Interviewer: What surface of the target does this antibody Fv cover?

Designer: The end of a helix, the turn after it and the neighbouring strands of UPF0102 protein Cpar_0015, from Chlorobaculum parvum. Every structure and outcome here is computed, with nothing measured in a lab.

Interviewer: The target sequence is: MHAPQWLGAEGETIAAKYLAAQGYRILDRNYRFHRNEIDIIALDGGVLCFIEVKTRTSIGKGHPAESVTPRKQKEIIRAATGYLAGLDDPWVTCRFDVIAVLAGSLDERSIREYEIEHLKAAFIVADEG

The starting antibody is: VH: QVQLQESGPGLVKPSETLSLTCTVSGFDISDYALHWVRQAPGKGLEWLGVIYDDDDTEYNTPFTSRLTISVDTSKNQFSLKLSSVTAADTAVYYCARPESEAFAHWGQGTLVTVSS VL: EIVLTQSPDFQSVTPKEKVTITCRASQSVNKYLHWYQQKPDQSPKLLIKHASELESGIPSRFSGSGSGTDFTLTINSLEAEDAATYYCQQSRILPFTFGQGTKLEIK

Computed backbone of the complex, before any changes:
């Protein structure tokens, strides 16, 4: 029914190391603002990325951006607003990404084989007042 | 501006340990994962390994028993040690940092020759 | 480990001609395929990232295409300064791997 708690945490660690190996600067993990959380906050050069990590135990197509519901998108955006309010730079370029960690096989408490899909700019903030 | 510079001895005797340092500037070394790549004379490029911002490492399979990558954040430097070298380890050694998945930043490279 | 195979290994080319270099991956790398130029005694220089994105400062005569397993670097009007060795590289999976290289010379 629901995935074990260690699976999500290991998937987030895998995603963070993947991003680091790709040259991202990891700024924060599990950032909270009020009731909302962002899994990974990282810099891609000058672009500030807010990253949702999805860990799945089945390999297949169909975990693209649409697996992040509009409600979850709004939650991520609210947390990102909190993070941005603490910054001095009013001209920060932002991006909202999804990383899917596709577990191929598991050991007792680790992901043994996996694939990464990184969906850059998986959703955008609608212009609103 | 991001800069990387390799340094170390150009000549190493067989069976000894090759030791190189990369000095970086334009960024704090503790904020990024950093890579080593080498190129034997007249040959292609070979990725050796990465050190992460938490000092964890990952090495290319042929080197797992001989390679150590480490960092000295106080000097903004990271290092490569390759033990038990042979003539096959003669190469130009590069330190490199990716940006947006691609190796945008390279040192100038340093030739290390393994010879008696 | 993902093996990248370039073709040709070597090509002698007349200036102003179109040059095509291919890179084939042993398994999909999606768009995580990058192209580098290396001149003698120099470090590699990034030309194209993500299969087709031209790096800042690189002349527009360079272009890239492909995804998955088959990729192409094109130089649309070769100039003398383009004599160099060209490498593809994948960053989808560690260990990162490079093609064996394609050397271009001017006739």
């Amino acid at each position: 029914m629901h995935a074990p708690q260690w699976l999500g945490a290991e998937g987030e660690t895998i995603a963070a190391k993947y991003l680091a190996a790709q040259g991202y600067r990891i700024l924060d993990r599990n950032y909270r603002f009020h009731r909302n959380e962002i899994d990974i906050i990282a810099l891609d050069g000058g672009v500030l990325c807010f990253i949702e990590v999805k860990t799945r135990t089945s390999i297949g197509k169909g975990h693209p951006a649409e697996s992040v519901t509009p409600r979850k998108q709004k939650e991520i955006i609210r947390a990102a607003t909190g993070y941005l309010a603490g910054l001095d730079d009013p001209w920060v370029t932002c991006r909202f990404d999804v990383i899917a960690v596709l577990a191929g096989s598991l050991d007792e408490r680790s992901i043994r084989e996996y694939e990464i899909e990184h969906l850059k700019a998986a959703f955008i903030v609608a212009d609103e007042g | 501006q991001v800069q990387l510079q390799e340094s170390g001895p150009g000549l190493v005797k067989p069976s000894e340990t090759l030791s190189l340092t990369c000095t970086v500037s334009g960024f704090d070394i503790s904020d990024y994962a950093l890579h080593w790549v080498r190129q034997a004379p007249g040959k292609g490029l070979e990725w050796l390994g990465v050190i992460y911002d938490d000092d964890d490492t990952e090495y290319n399979t042929p080197f797992t028993s001989r390679l150590t990558i480490s960092v000295d954040t106080s000097k903004n430097q990271f290092s490569l040690k390759l033990s038990s070298v042979t003539a096959a380890d003669t190469a130009v050694y590069y330190c490199a940092r990716p940006e947006s998945e691609a190796f945008a930043h390279w040192g100038q490279g340093t030739l290390v020759t393994v010879s008696s | 480990e993902i093996v990248l195979t370039q073709s040709p290994d070597f090509q002698s080319v007349t200036p102003k001609e179109k040059v095509t270099i291919t890179c084939r991956a042993s398994q999909s790398v999606n768009k995580y395929l990058h192209w580098y130029q290396q001149k003698p005694d120099q470090s590699p220089k990034l030309l194209i990232k993500h299969a087709s994105e031209l790096e800042s400062g690189i002349p527009s005569r360079f272009s890239g295409s492909g995804s998955g397993t088959d990729f192409t670097l094109t130089i649309n009007s070769l100039e003398a300064e383009d004599a160099a060795t060209y490498y593809c590289q994948q960053s989808r999976i560690l260990p990162f791997t490079f093609g064996q290289g394609t050397k271009l010379e001017i006739k």

How do we refer to residues?

Designer: H: and L: mark the binder's heavy and light chains, and target residues have no prefix. Numbering is sequential along each chain. The parent is the best design so far.

Interviewer: The first step pairs H:E99Q with H:E101D. Would this variant be preferred over the parent?

Designer: No, the parent is predicted to bind far better. In CDR-H3, H:E99 rests against G45, while H:E101 hydrogen-bonds to Y24 and the Q22 backbone and forms a salt bridge with K120. The variant has no reliable placement. Aspartate may be too short to reach Y24 and K120, but either swap could be responsible.

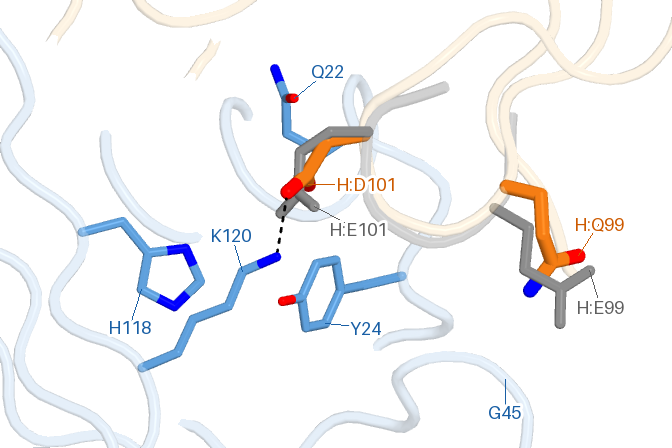
H:E99Q and H:E101D near Q22, Y24, G45 and K120, with old side chains gray, new ones orange and target residues blue. In every panel, a dashed line is a polar contact in that particular model; only those that persist from model to model count as bonds in the text.

Interviewer: Is L:S91D likely to harm binding?

Designer: Yes, the predicted harm is large. This CDR-L3 serine hydrogen-bonds to Q22 through its backbone, and with aspartate no convincing complex emerges. The backbone atoms remain, so the added charge or bulk is probably the trouble.

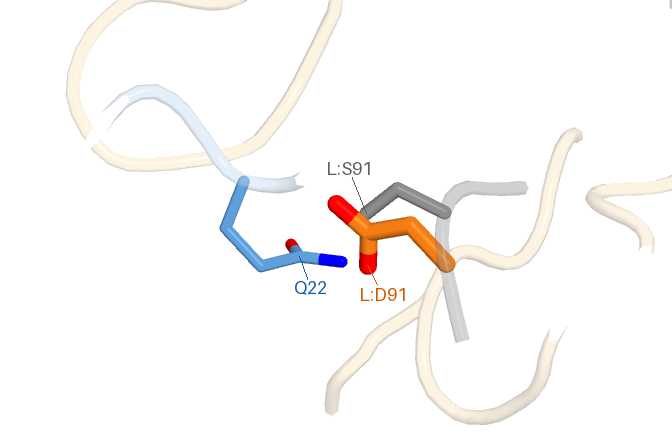
L:S91D beside Q22.

Interviewer: Is it correct to say H:S100I outperforms the parent?

Designer: No, it is predicted to fall far short. H:S100 in CDR-H3 hydrogen-bonds to D44 through both backbone and side chain. Isoleucine has no hydroxyl to offer that carboxylate, which may be why the docking becomes uncertain.

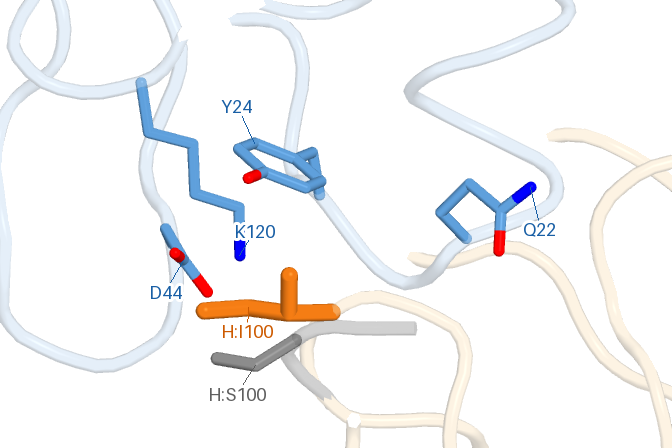
H:S100I laid onto the parent's pose, near Q22, Y24, D44 and K120.

Interviewer: Is H:D31Y tolerated without loss of affinity?

Designer: No, predicted affinity drops sharply. In CDR-H1, H:D31 lies against R25 and forms a salt bridge with it. The variant finds no dependable pose, suggesting that a neutral ring cannot replace that charge pair.

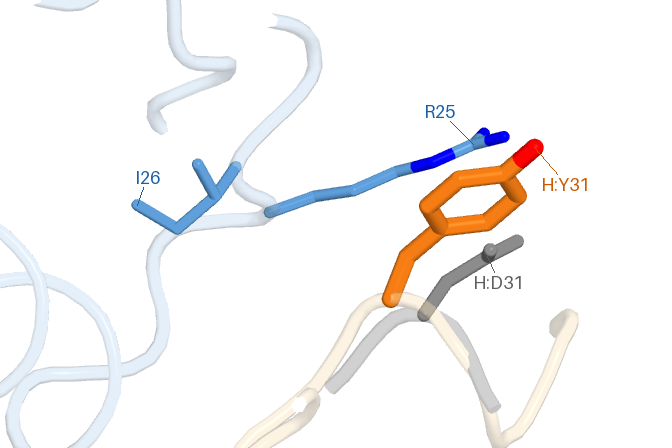
H:D31Y laid onto the parent's pose, beside R25 and I26.

Interviewer: How do you rate H:D53E with H:P98K: helps, hurts or neutral?

Designer: It hurts predicted binding badly. H:D53 in CDR-H2 only grazes I26, whereas H:P98 in CDR-H3 fits against Q22 and G23. The variant cannot be placed with confidence. A long, charged lysine may suit that turn poorly, though its effect is not isolated.

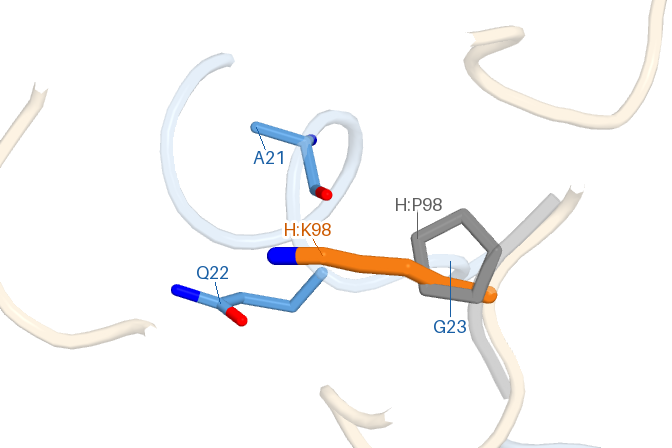
H:P98K laid onto the parent's pose, near A21, Q22 and G23.

Interviewer: Does L:Y32L enhance binding?

Designer: No, it reduces modelled binding. The CDR-L1 tyrosine lightly brushes Y18 and H118. With leucine the antibody sits differently, and L:L32 meets F33 and A85 instead. The tyrosine may therefore help set the orientation despite its light contact.

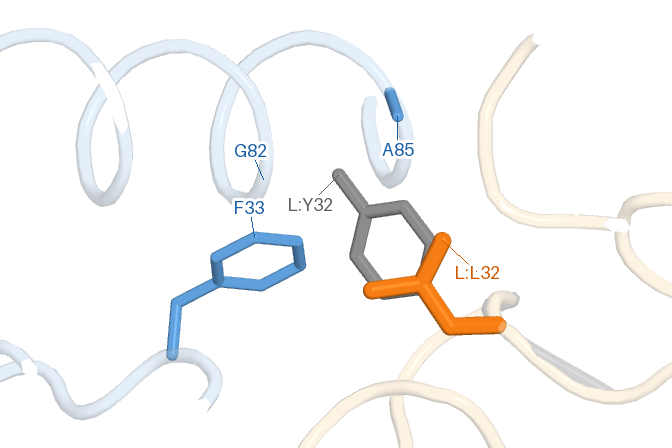
L:Y32L near F33, G82 and A85, with the parent laid onto the new pose.

Interviewer: Would H:D55G be preferred over the parent?

Designer: Yes, it is predicted to bind better and becomes the parent. Neither residue at this CDR-H2 position keeps contact with the target, so contacts don't explain the gain. Glycine might ease the loop's turn or reduce repulsion within a run of aspartates.

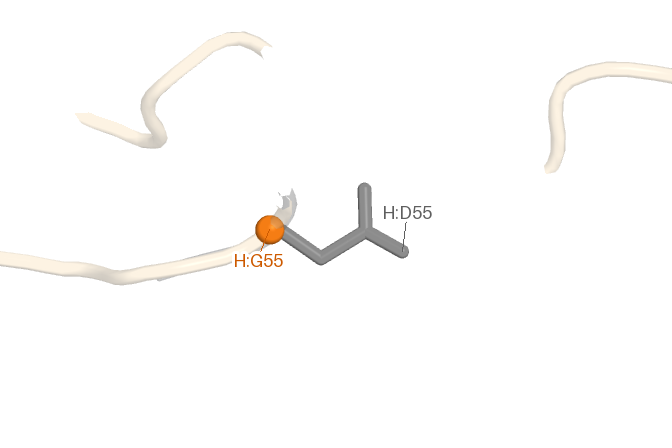
H:D55G, with no target residue close enough to draw.

Interviewer: Is H:Y52K with H:P98Q likely to be harmful?

Designer: Yes, computed binding is far weaker. H:Y52 in CDR-H2 covers K17, A20 and A21 on the helix, and H:P98 meets Q22 and G23. No trustworthy pose remains. Lysine removes an aromatic surface and could repel K17, but losing proline may matter too.

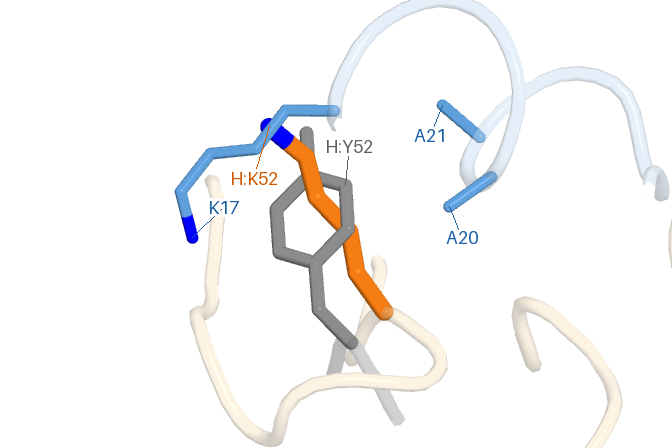
H:Y52K laid onto the parent's pose, against K17, A20 and A21.

Interviewer: Is it fair to say L:I93E outperforms the parent?

Designer: No, it is predicted to underperform by a wide margin. This CDR-L3 isoleucine has no lasting target contact, yet with glutamate the antibody's placement becomes unreliable. The contacts offer no explanation.

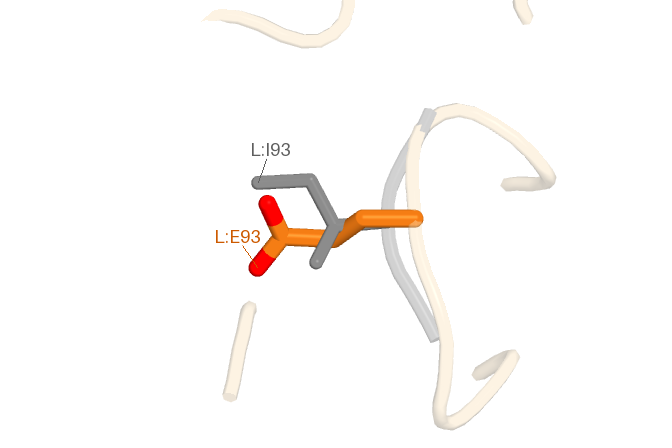
L:I93E, with no target residue within drawing range.

Interviewer: Are H:Y32Q and H:D54Q tolerated together?

Designer: No, predicted affinity falls. H:Y32 in CDR-H1 lies against Y24 and R25, whereas glutamine only skims R25. In CDR-H2, H:D54 forms a salt bridge with K17, and its replacement finds no steady partner. Elsewhere, H:R97 gains a hydrogen bond to the G23 backbone, and H:E101 loses both its packing against Y24 and its closeness to the like-charged D44. The losses seem to outweigh the benefits, though neither swap can be singled out.

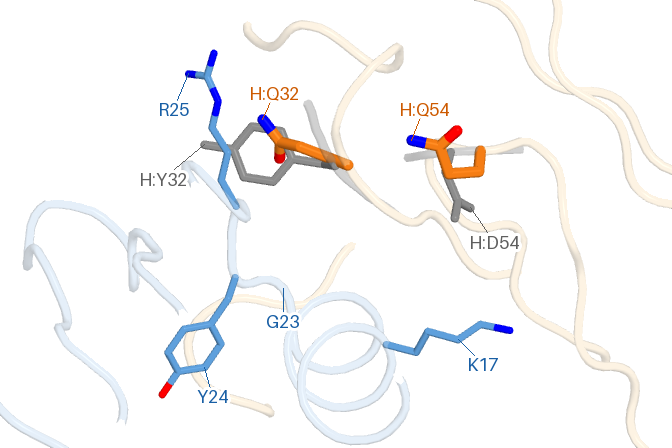
H:Y32Q and H:D54Q with K17, G23, Y24 and R25.

Interviewer: Does L:N30L help, hurt or make no difference?

Designer: It hurts greatly in the prediction. This CDR-L1 asparagine has no consistent target partner in the parent, and the leucine variant has no clear pose. The parent's contacts leave that unexplained, though the spot may favor a polar group.

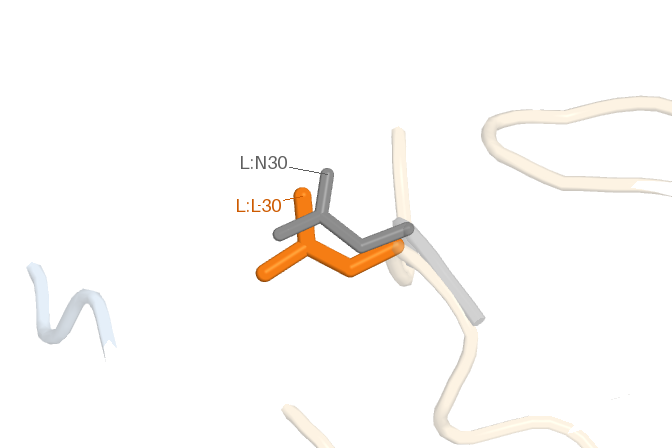
L:N30L laid onto the parent's pose, with no target residue near enough to show.

Interviewer: Does L:L94F enhance binding?

Designer: No, expected binding is much reduced. The CDR-L3 leucine just reaches A21, and phenylalanine leaves the docking in doubt. There may be too little room for a rigid ring beside the helix.

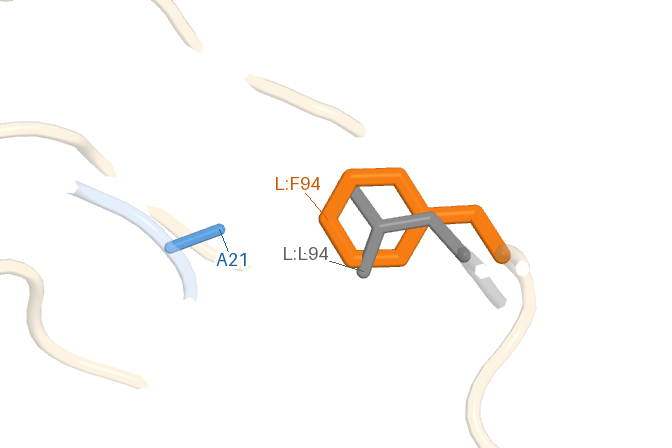
L:L94F laid onto the parent's pose, beside A21.

Interviewer: Would L:L94G with L:F96Y be preferred over the parent?

Designer: No, modelled binding strongly favors the parent. There, L:F96 in CDR-L3 presses against A21, with L:L94 at its edge. The variant yields no credible complex. Glycine removes nonpolar cover and tyrosine may push a hydroxyl toward the alanine's methyl group, so either could contribute.

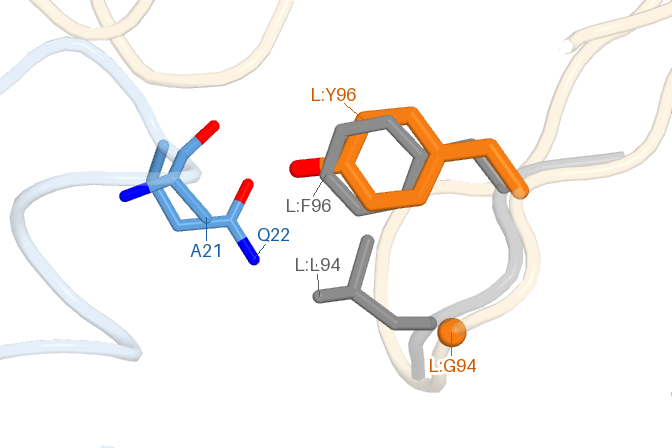
L:L94G and L:F96Y near A21 and Q22.

Interviewer: Is H:D31Q with H:P98T likely to harm binding?

Designer: Yes, a large loss is predicted. The swaps remove the charge that pairs with R25 and the proline ring against Q22 and G23, and the resulting pose is uncertain. That fits the earlier steps at both positions without separating their effects.

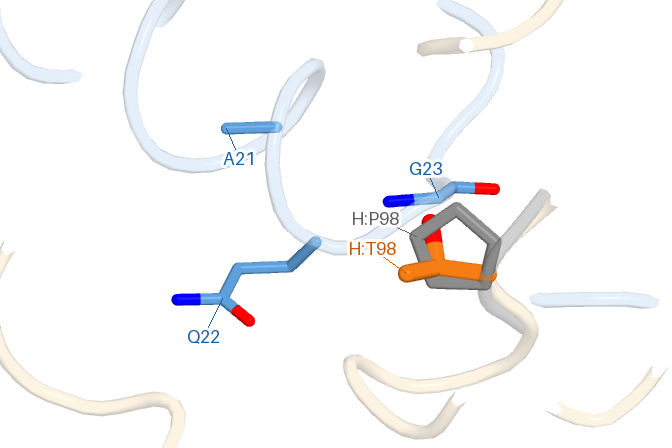
H:P98T laid onto the parent's pose, near A21, Q22 and G23.

Interviewer: Is it correct that H:D28S with L:K31N outperforms the parent?

Designer: Correct, it is predicted to bind better, and both swaps are kept. These CDR-H1 and CDR-L1 positions make no steady target contact before or after. Elsewhere, H:Y32 gains packing against G23 and H:E101 no longer sits close to D44, while L:Y32 loses a hydrogen bond to the H118 backbone. The benefit looks indirect and cannot be assigned to either swap.

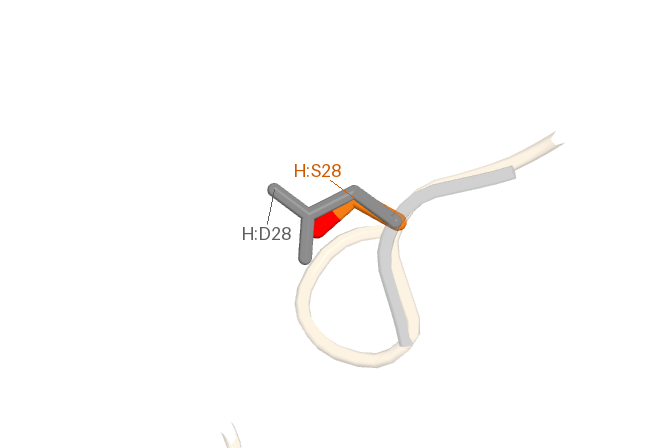
H:D28S, with no target residue close enough to appear.

Interviewer: Which design is best overall?

Designer: The one carrying H:D28S, H:D55G and L:K31N. It is predicted to bind far better than the start, with a confidently modelled interface. Its sequence is: VH: QVQLQESGPGLVKPSETLSLTCTVSGFSISDYALHWVRQAPGKGLEWLGVIYDDGDTEYNTPFTSRLTISVDTSKNQFSLKLSSVTAADTAVYYCARPESEAFAHWGQGTLVTVSS VL: EIVLTQSPDFQSVTPKEKVTITCRASQSVNNYLHWYQQKPDQSPKLLIKHASELESGIPSRFSGSGSGTDFTLTINSLEAEDAATYYCQQSRILPFTFGQGTKLEIK

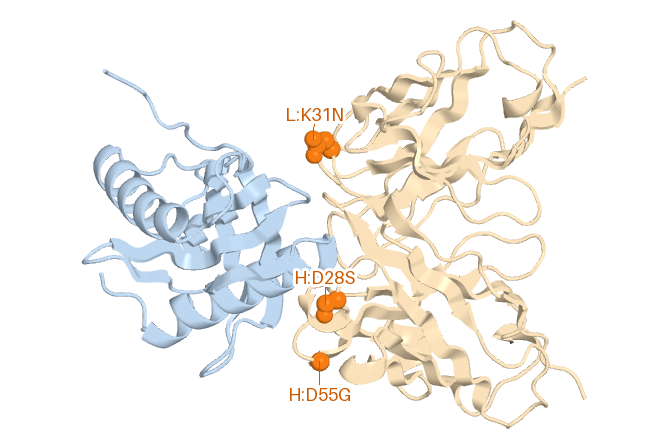
The whole final complex, with the target pale blue, the binder pale orange and side chains that differ from the start as orange spheres.

Interviewer: So what does this target want from a binder?

Designer: The predictions favor a snug, largely nonpolar fit around the helix end and turn, from A20 to G23, supplied by H:A33, H:Y52, H:P98 and L:F96. The ring of H:Y32 extends that cover to R25. Hydrogen bonds join H:H35 to the A21 backbone, the backbones of L:S91 and H:E101 to Q22, the small H:S100 to D44 and, in the final design, L:N30 to E117.

Around that centre they favor complementary charges: H:D31 for R25, H:D54 and H:D56 for K17, H:E101 for K120, and L:R92 for E115 and E117.

They disfavor acids at L:S91 or L:I93, greasy replacements for H:S100 or L:N30, leucine at L:Y32, and aromatic rings at H:D31 or L:L94. Every variant replacing H:P98 also fares poorly, though always alongside another swap. The predicted gains come from keeping the contact residues and trading certain charged loop residues outside the interface for smaller, neutral ones.